Student: The target is an HPr family phosphocarrier protein from Fibrobacter sp.: MITKKFVVQEEYGIHARPAAKIVEKCQQFNSKIKICNGCSEADGCSILQLLLLAANKGEQIEVSADGSDEEKAIAELSELFENGSGI

The starting antibody Fv, numbered sequentially along each chain, is: VH: QVQLVQSGGEVKKPGASVKVSCKASGYDFLIFDTSWVRQAPGQGLEWMGWILPLTGKTNYEQKFQGRVTMTTDTSTGTAYMELRSLTSDDTAVYYCARDTPYYALLKNDDEGGVWGQGTTVTVSS VL: DIQLTQSPDSLAVSLGERATINCKSSQSLYDSAMKINYLAWYQQKPGQPPKLLIYWGSTRLSGVPDRFSGSGSGTDFTLTISSLQAEDVAVYYCQQDFKYPLTFGGGTKVDIK

Backbone model:
Amino acid sequence: MITKKFVVQEEYGIHARPAAKIVEKCQQFNSKIKICNGCSEADGCSILQLLLLAANKGEQIEVSADGSDEEKAIAELSELFENGSGI
Amino acid sequence: QVQLVQSGGEVKKPGASVKVSCKASGYDFLIFDTSWVRQAPGQGLEWMGWILPLTGKTNYEQKFQGRVTMTTDTSTGTAYMELRSLTSDDTAVYYCARDTPYYALLKNDDEGGVWGQGTTVTVSS
Amino acid sequence: DIQLTQSPDSLAVSLGERATINCKSSQSLYDSAMKINYLAWYQQKPGQPPKLLIYWGSTRLSGVPDRFSGSGSGTDFTLTISSLQAEDVAVYYCQQDFKYPLTFGGGTKVDIK
């Protein structure tokens, strides 16, 4: 299991558009992906759970990947959160 | 089937407010952003903002900040856009739309690009 | 804000001929993490709402005739109608959903010559 912390960069937090990008990425992996915002936890493949995180710009989230491709999953999710879309 | 049905056209005087409704059906209203877009006569399209019904979170385009309020009634699946302090420059057709290219990734894109029929708001003295 | 400049403003094409519409963005619309260009094409006929034709630069929405195609990447995008039909007379808009505020091009009116 690999865990990495990110800061939400999306101006309006994780709403439908950024959440859909996260789901699309997470569905490409065999690993179980979890995203935590303090006390709240979401399955990375669940649009509803991601939206309920209510993560805002500037908040720290913790992403964990546990499975056979966990290294690739964290690497590609890092690209999504830190570069490209700017989640 | 996916559908957005808007309230009827309105004629308003300068300084008044208008509230347009947008009734959604055939999809999970809670998890899609609902956008509002307007089009002045003979002009192009102007995005006004969106609301996410699940959380009530909104994003308003800067020129409408302070004059627009977007709300939802999740029990009826209805979005609302209220525009206050109307001027003649606000005369336009107002559309609601489901924000969609992203849910095409979720494997059902034949319902993408759903817009309401439009609501004509005329502001005249 | 991301500005979209469409060209031409209007275009007259004979039935069965090719129509080409260009959209230029002031910033790249390519997301390297998602490998997607966040550019859509809409068709609007008088008295009707806009209708989505193409999203992600080149992906045709289900039910849209295959004579409509989108191409380009980054800042330069093209909508092509390979064989113009009478029902294709409309105004066409590009739209970006890469960054807020979401913005549209100024439109290109397509008519029969």

Tutor: Every structure here, and every gain, loss or tie, is a computational estimate rather than a measurement.

Student: What does light D31Q + light A33T do in the first round?

Tutor: The pair is predicted to be neutral, and the start remains the running best. In CDR-L1, Gln31 gives up the aspartate's salt bridge to target Lys21 but still hydrogen-bonds to target Ser85, through its backbone. Thr33 keeps alanine's contacts with target Lys25, Glu79 and Leu80. That salt bridge seems dispensable in this setting.

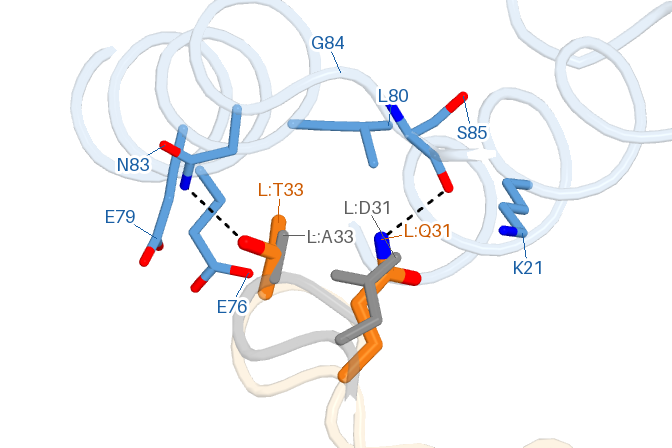
Light D31Q + light A33T near target Lys21, Glu79, Leu80 and Ser85, with old side chains gray, new ones orange and target residues blue. Here and below, any dashes link polar atoms that lie close in one sampled model; a bond that most other predictions lack is treated as absent in the text.

Student: How about heavy L54E + light K99D + light L102N?

Tutor: That is predicted to be harmful. Heavy Leu54, in CDR-H2, rests against Leu48, Leu51 and Leu52 on a target helix, while glutamate only grazes Leu51. A charge probably suits this greasy patch poorly. The two CDR-L3 positions make little contact either way, though light Asp31 loses its bridge to target Lys21.

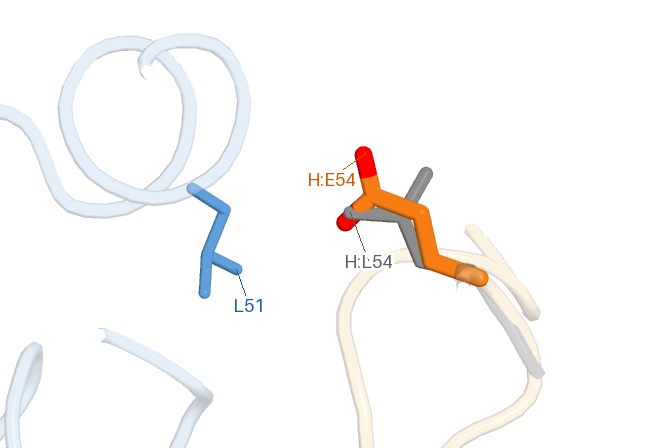
Heavy L54E beside target Leu51, with the old binder overlaid on the new pose.

Student: And heavy D33Y + heavy Y102Q?

Tutor: The design is far less likely to bind, by the model. Before, heavy Asp33 in CDR-H1 hydrogen-bonds to target His15, and heavy Tyr102 in CDR-H3 lies along target Arg17, Ala20 and Lys21. The variant cannot be placed reliably, so there are no new contacts to explain the drop.

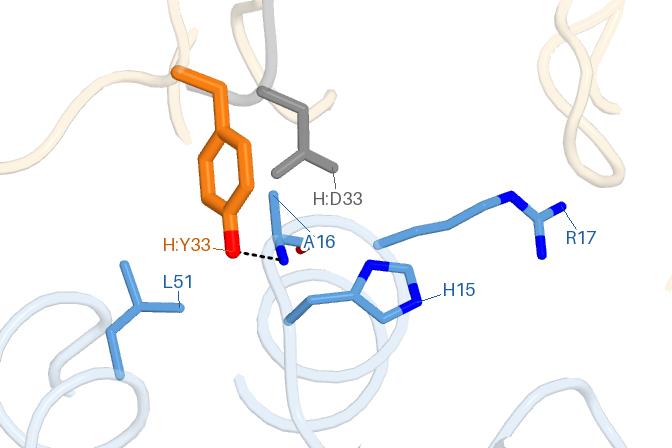
Heavy D33Y with target His15, Ala16, Arg17 and Leu51.

Student: What comes of heavy F32Y + heavy A104Y + light Y100D?

Tutor: These swaps are predicted to be beneficial and give the new running best. Light Tyr100 in CDR-L3 leans on target His15 and Arg17, whereas aspartate forms a salt bridge with Arg17, despite the like charge of target Glu10 nearby. Heavy Tyr104 in CDR-H3 reaches target Ile47, where alanine has no lasting contact. Heavy position 32 just brushes target Ala16 either way. Charge pairing and added hydrophobic contact may both contribute.

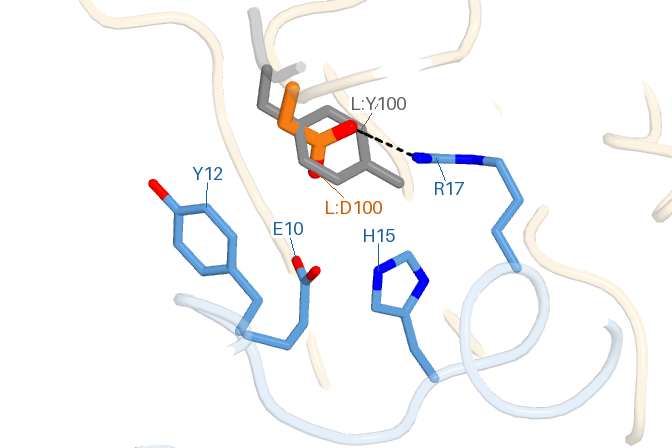
Light Y100D among target Glu10, Tyr12, His15 and Arg17.

Student: Building on that, what about heavy I31V + heavy T55I + light D100E?

Tutor: The result is inferior by the score. Light Glu100 keeps the bridge to target Arg17 and adds a hydrogen bond to target His15. Heavy position 31 still meets target Leu51, and heavy position 55 still only skims it. Heavy Tyr103 leaves target Gln27, but the contacts offer no clear explanation.

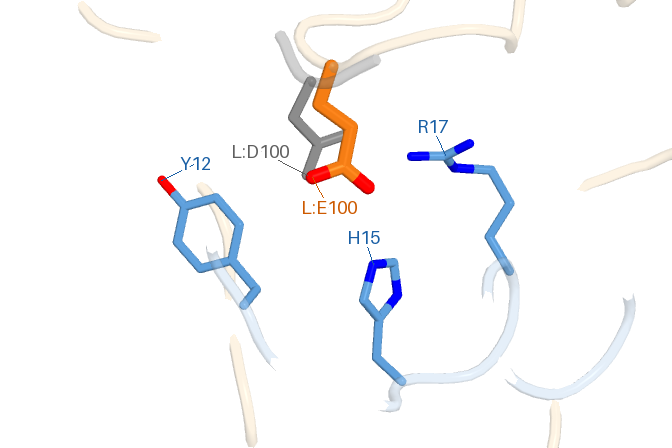
Light D100E with target Tyr12, His15 and Arg17.

Student: What happens with heavy W50Y + heavy L52Y?

Tutor: Together they are predicted to be strongly deleterious. Heavy Trp50 in CDR-H2 covers both Tyr12 and His15 in a target loop. Tyrosine hydrogen-bonds to His15 but loses Tyr12. Heavy Tyr52 retains leucine's partners, target His15 and Leu51, yet heavy Leu54 slips off target Leu48 and heavy Lys57 loses its bond to the target Tyr12 backbone. The altered ring shapes may disturb the whole CDR's fit.

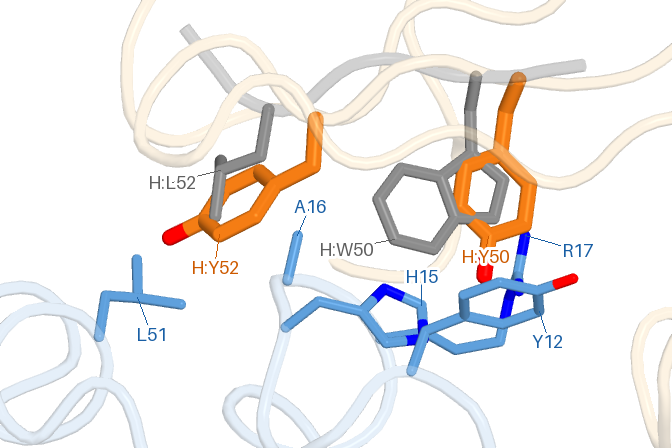
Heavy W50Y + heavy L52Y near target Tyr12, His15 and Leu51.

Student: And heavy N59W + light A33Y?

Tutor: By the model, this design is much less likely to bind. Heavy Trp59 still touches target Tyr12 but lacks asparagine's hydrogen bond to it. Light Tyr33 gains a hydrogen bond to target Glu79 and reaches target Asn83 and Gly84, leaving Leu80. Elsewhere, heavy Leu52 loses target His15, and heavy Tyr103 loses target Val23 and Gln27. The added bulk perhaps shifts the binder.

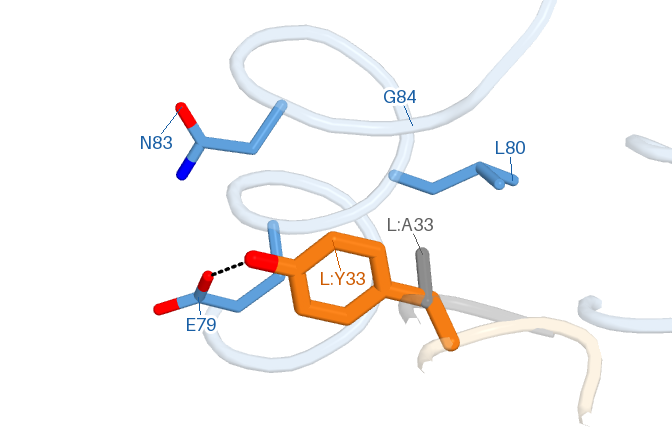
Light A33Y beside target Glu79, Leu80, Asn83 and Gly84.

Student: How does heavy L52V + heavy D99N fare?

Tutor: It is predicted to be deleterious. Heavy Leu52 spans target His15 and Leu51, while the shorter valine only grazes His15 and Ala16, suggesting that reach matters. Heavy position 99 in CDR-H3 has marginal contact with target Arg17 in both forms, but removing a negative charge near arginine could also cost something.

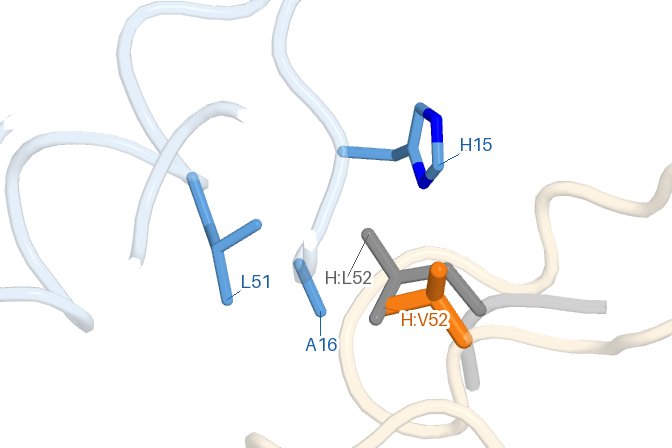
Heavy L52V with target His15, Ala16 and Leu51.

Student: What about light Y38D + light K99R?

Tutor: This pair is predicted to be helpful and is carried forward as the running best. In CDR-L1, light Tyr38 simply lies against target Lys21, whereas aspartate pairs with its charge. In CDR-L3, arginine hydrogen-bonds to the backbone of target Ser85, where lysine finds no stable partner. Heavy Lys107 also gains a salt bridge to target Glu24. These polar links plausibly outweigh heavy Tyr103 losing target Val23 and Gln27.

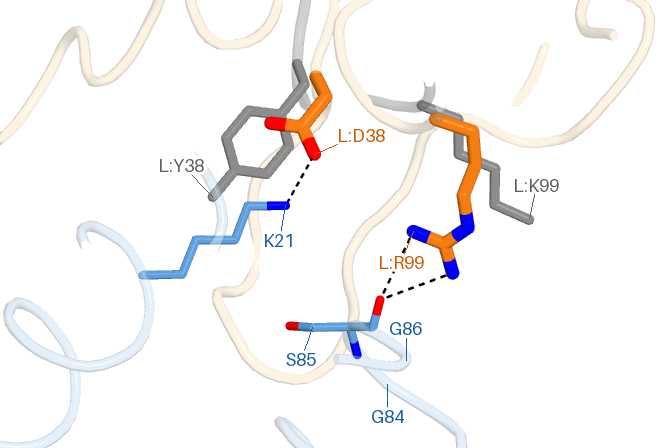
Light Y38D + light K99R near target Lys21, Gly84, Ser85 and Gly86.

Student: From there, what does heavy Y104N + light D31E do?

Tutor: It is inferior by the score. Heavy Asn104 trades tyrosine's contact with target Val23 and Ile47 for hydrogen bonds to target Glu24 and Gln27. Light Glu31 keeps the bridge to target Lys21, but neither it nor light Arg99 still hydrogen-bonds to target Ser85. Exposed hydrogen bonds compete with water, so the new ones may not repay those losses.

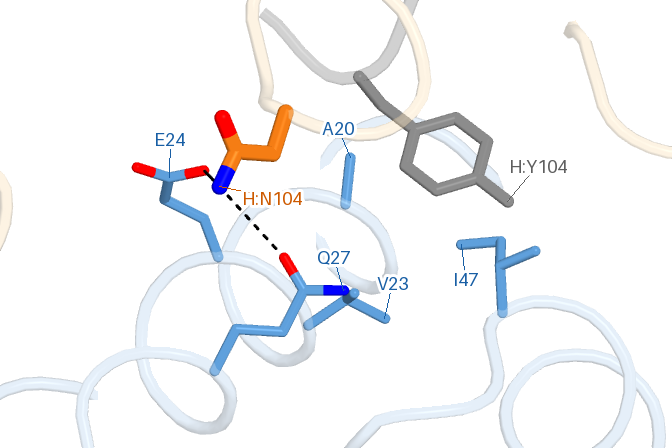
Heavy Y104N among target Val23, Glu24, Gln27 and Ile47.

Student: And heavy W50H + heavy L52M + heavy N59I?

Tutor: That combination is less likely to bind, by the model. The smaller heavy His50 loses target Tyr12 and hardly meets target His15. Heavy Met52 preserves leucine's contacts, while heavy Ile59 touches both target rings but cannot hydrogen-bond to Tyr12. As in earlier rounds, tryptophan's breadth and asparagine's hydrogen bond look useful, though neither is tested alone.

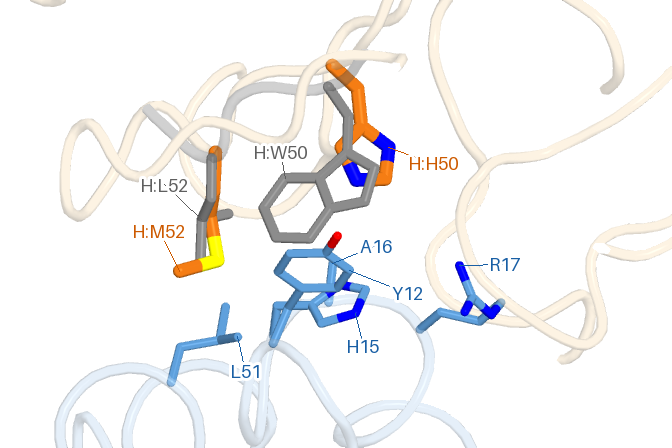
Heavy W50H + heavy L52M near target Tyr12, His15 and Leu51.

Student: What follows from heavy P101Y + light D38Y + light R99K?

Tutor: The set is predicted to be harmful. The light swaps restore the starting residues, removing a salt bridge to target Lys21 and a bond to the target Ser85 backbone. Heavy Tyr101 in CDR-H3 extends proline's contact with target Ala20 to Ala16 and Arg17, but heavy Asp33 loses its bond to the Ala16 backbone. The extra surface apparently fails to compensate.

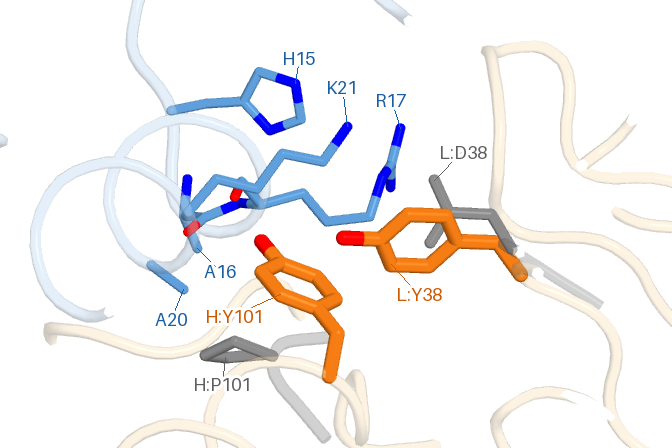
Heavy P101Y + light D38Y with target Ala16, Arg17, Ala20 and Lys21.

Student: How about heavy L54Q + heavy T55D + light A33S?

Tutor: This round is far inferior by the score. Of the three target leucines, heavy Gln54 keeps only Leu51, and heavy Asp55 loses threonine's faint contact with it. Light Ser33 adds hydrogen bonds to target Ser85 and the Glu79 backbone, while heavy Asp33 loses target Ala16 and light Arg99 loses Ser85. Polar groups beside the leucine patch are a likely cost.

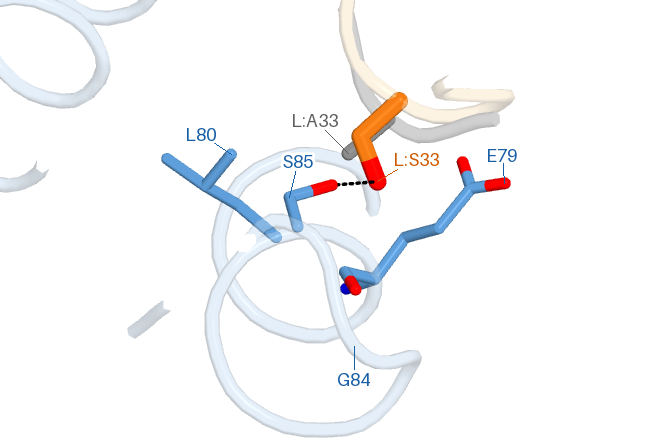
Light A33S beside target Glu79, Leu80, Gly84 and Ser85.

Student: And heavy L54F + heavy D99T + heavy P101L?

Tutor: The model predicts these to be deleterious. Heavy Phe54 holds all three target leucines, so the trouble may lie in CDR-H3. There, Thr99 removes the salt bridge that aspartate now makes with target Arg17, and Leu101 loses target Ala20. Heavy Lys107 also parts from target Glu24, perhaps because proline helps shape the loop.

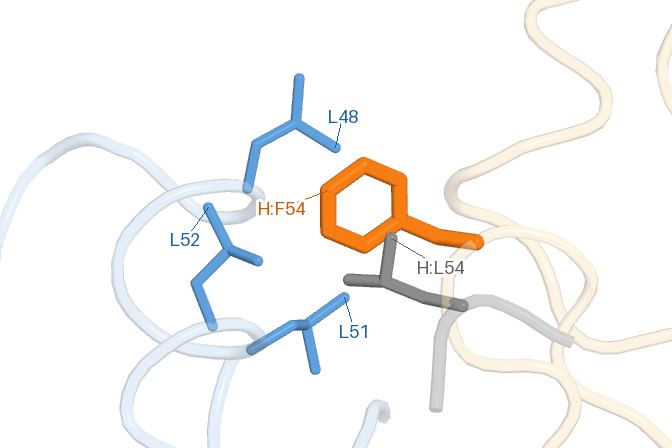
Heavy L54F against target Leu48, Leu51 and Leu52.

Student: What does heavy I31S + heavy D33A + heavy L54Y give?

Tutor: A design much less likely to bind, by the model. Heavy Ser31 loses isoleucine's contact with target Leu51, and heavy Tyr54 keeps only target Leu52. Heavy Ala33 cannot make aspartate's hydrogen bonds to target His15 and the Ala16 backbone. Heavy Trp50 and Asn59 also lose links to target Tyr12. Both the leucine patch and the neighbouring loop seem less securely held.

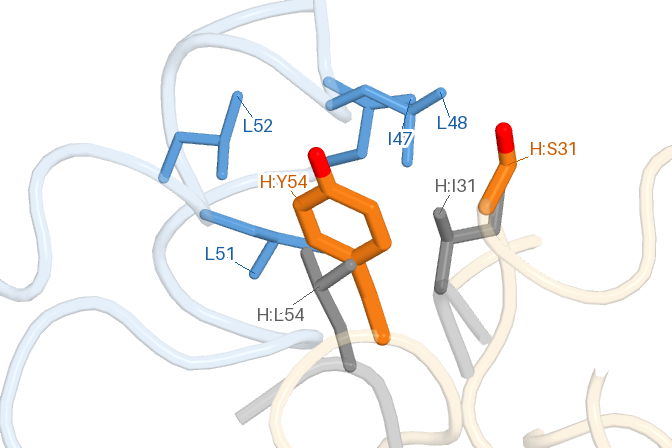
Heavy I31S + heavy L54Y near target Ile47, Leu48, Leu51 and Leu52.

Student: What about heavy L54H + light D38I?

Tutor: They are predicted to be very harmful. A polar ring replaces the residue facing the target leucines, and a hydrophobic side chain replaces a charged partner of target Lys21. Either mismatch could matter, but the model finds no dependable arrangement from which to judge.

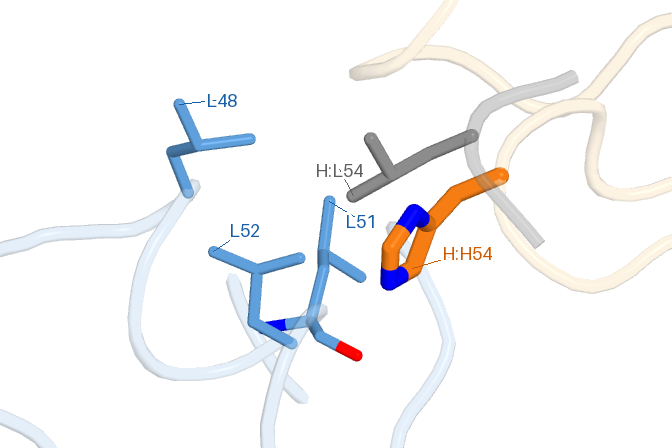
Heavy L54H with target Leu48, Leu51 and Leu52.

Student: And light S32R + light R99Q?

Tutor: The pair is inferior by the score. Light Arg32 in CDR-L1, like serine, only skims the region around target Glu79 and Gly84, forming no salt bridge. Light Gln99 loses the bond to the target Ser85 backbone. Since lysine misses it too, arginine's long reach and broad hydrogen-bonding tip may be what fits.

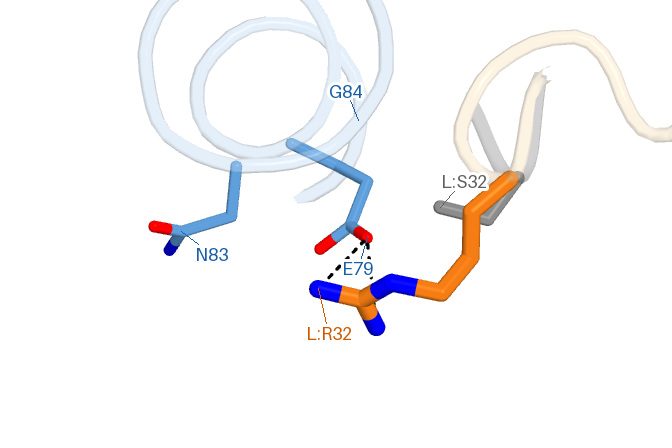
Light S32R near target Glu79, Asn83 and Gly84.

Student: Which design comes out best overall?

Tutor: The one from round nine, carrying heavy F32Y + heavy A104Y + light Y38D + light K99R + light Y100D. It is far superior to the start by the score, with a confidently modelled interface. Its sequence is: VH: QVQLVQSGGEVKKPGASVKVSCKASGYDFLIYDTSWVRQAPGQGLEWMGWILPLTGKTNYEQKFQGRVTMTTDTSTGTAYMELRSLTSDDTAVYYCARDTPYYYLLKNDDEGGVWGQGTTVTVSS VL: DIQLTQSPDSLAVSLGERATINCKSSQSLYDSAMKINDLAWYQQKPGQPPKLLIYWGSTRLSGVPDRFSGSGSGTDFTLTISSLQAEDVAVYYCQQDFRDPLTFGGGTKVDIK

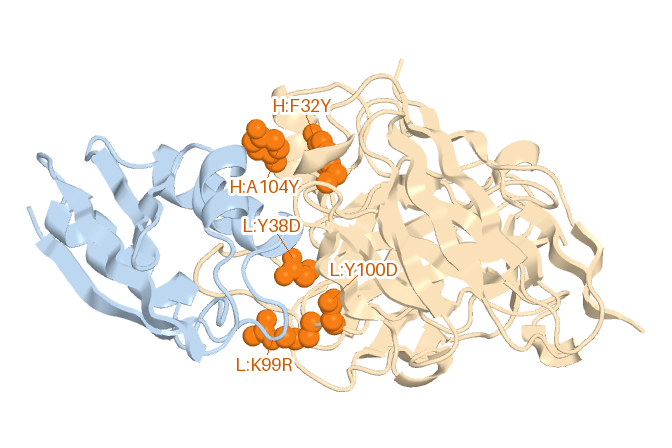
The whole final complex, with the target pale blue, the binder pale orange and side chains that differ from the start as orange spheres.

Student: So what does this target want from a binder?

Tutor: The predictions favor hydrophobic cover in one region and matched charges in another, though grouped swaps leave individual credit uncertain. Heavy Ile31, Leu52 and Leu54 cover the target's leucine patch, and heavy Tyr104 reaches target Val23 and Ile47. The target's Tyr12 and His15 loop suits the broad ring of heavy Trp50, with hydrogen bonds from heavy Asp33, Lys57 and Asn59.

Acidic side chains suit the target's basic helix face: heavy Asp99 and light Asp100 for Arg17, light Asp31 and Asp38 for Lys21. Heavy Lys107 pairs with target Glu24, light Arg99 reaches the target Ser85 backbone, and heavy Pro101 fits against target Ala20.

The predictions argue against polar or charged residues at heavy 54, shortening heavy 50 or 52, replacing heavy Asp33, and adding bulk at heavy 59 and light 33 together. They also caution against trading hydrophobic contact for extra surface hydrogen bonds.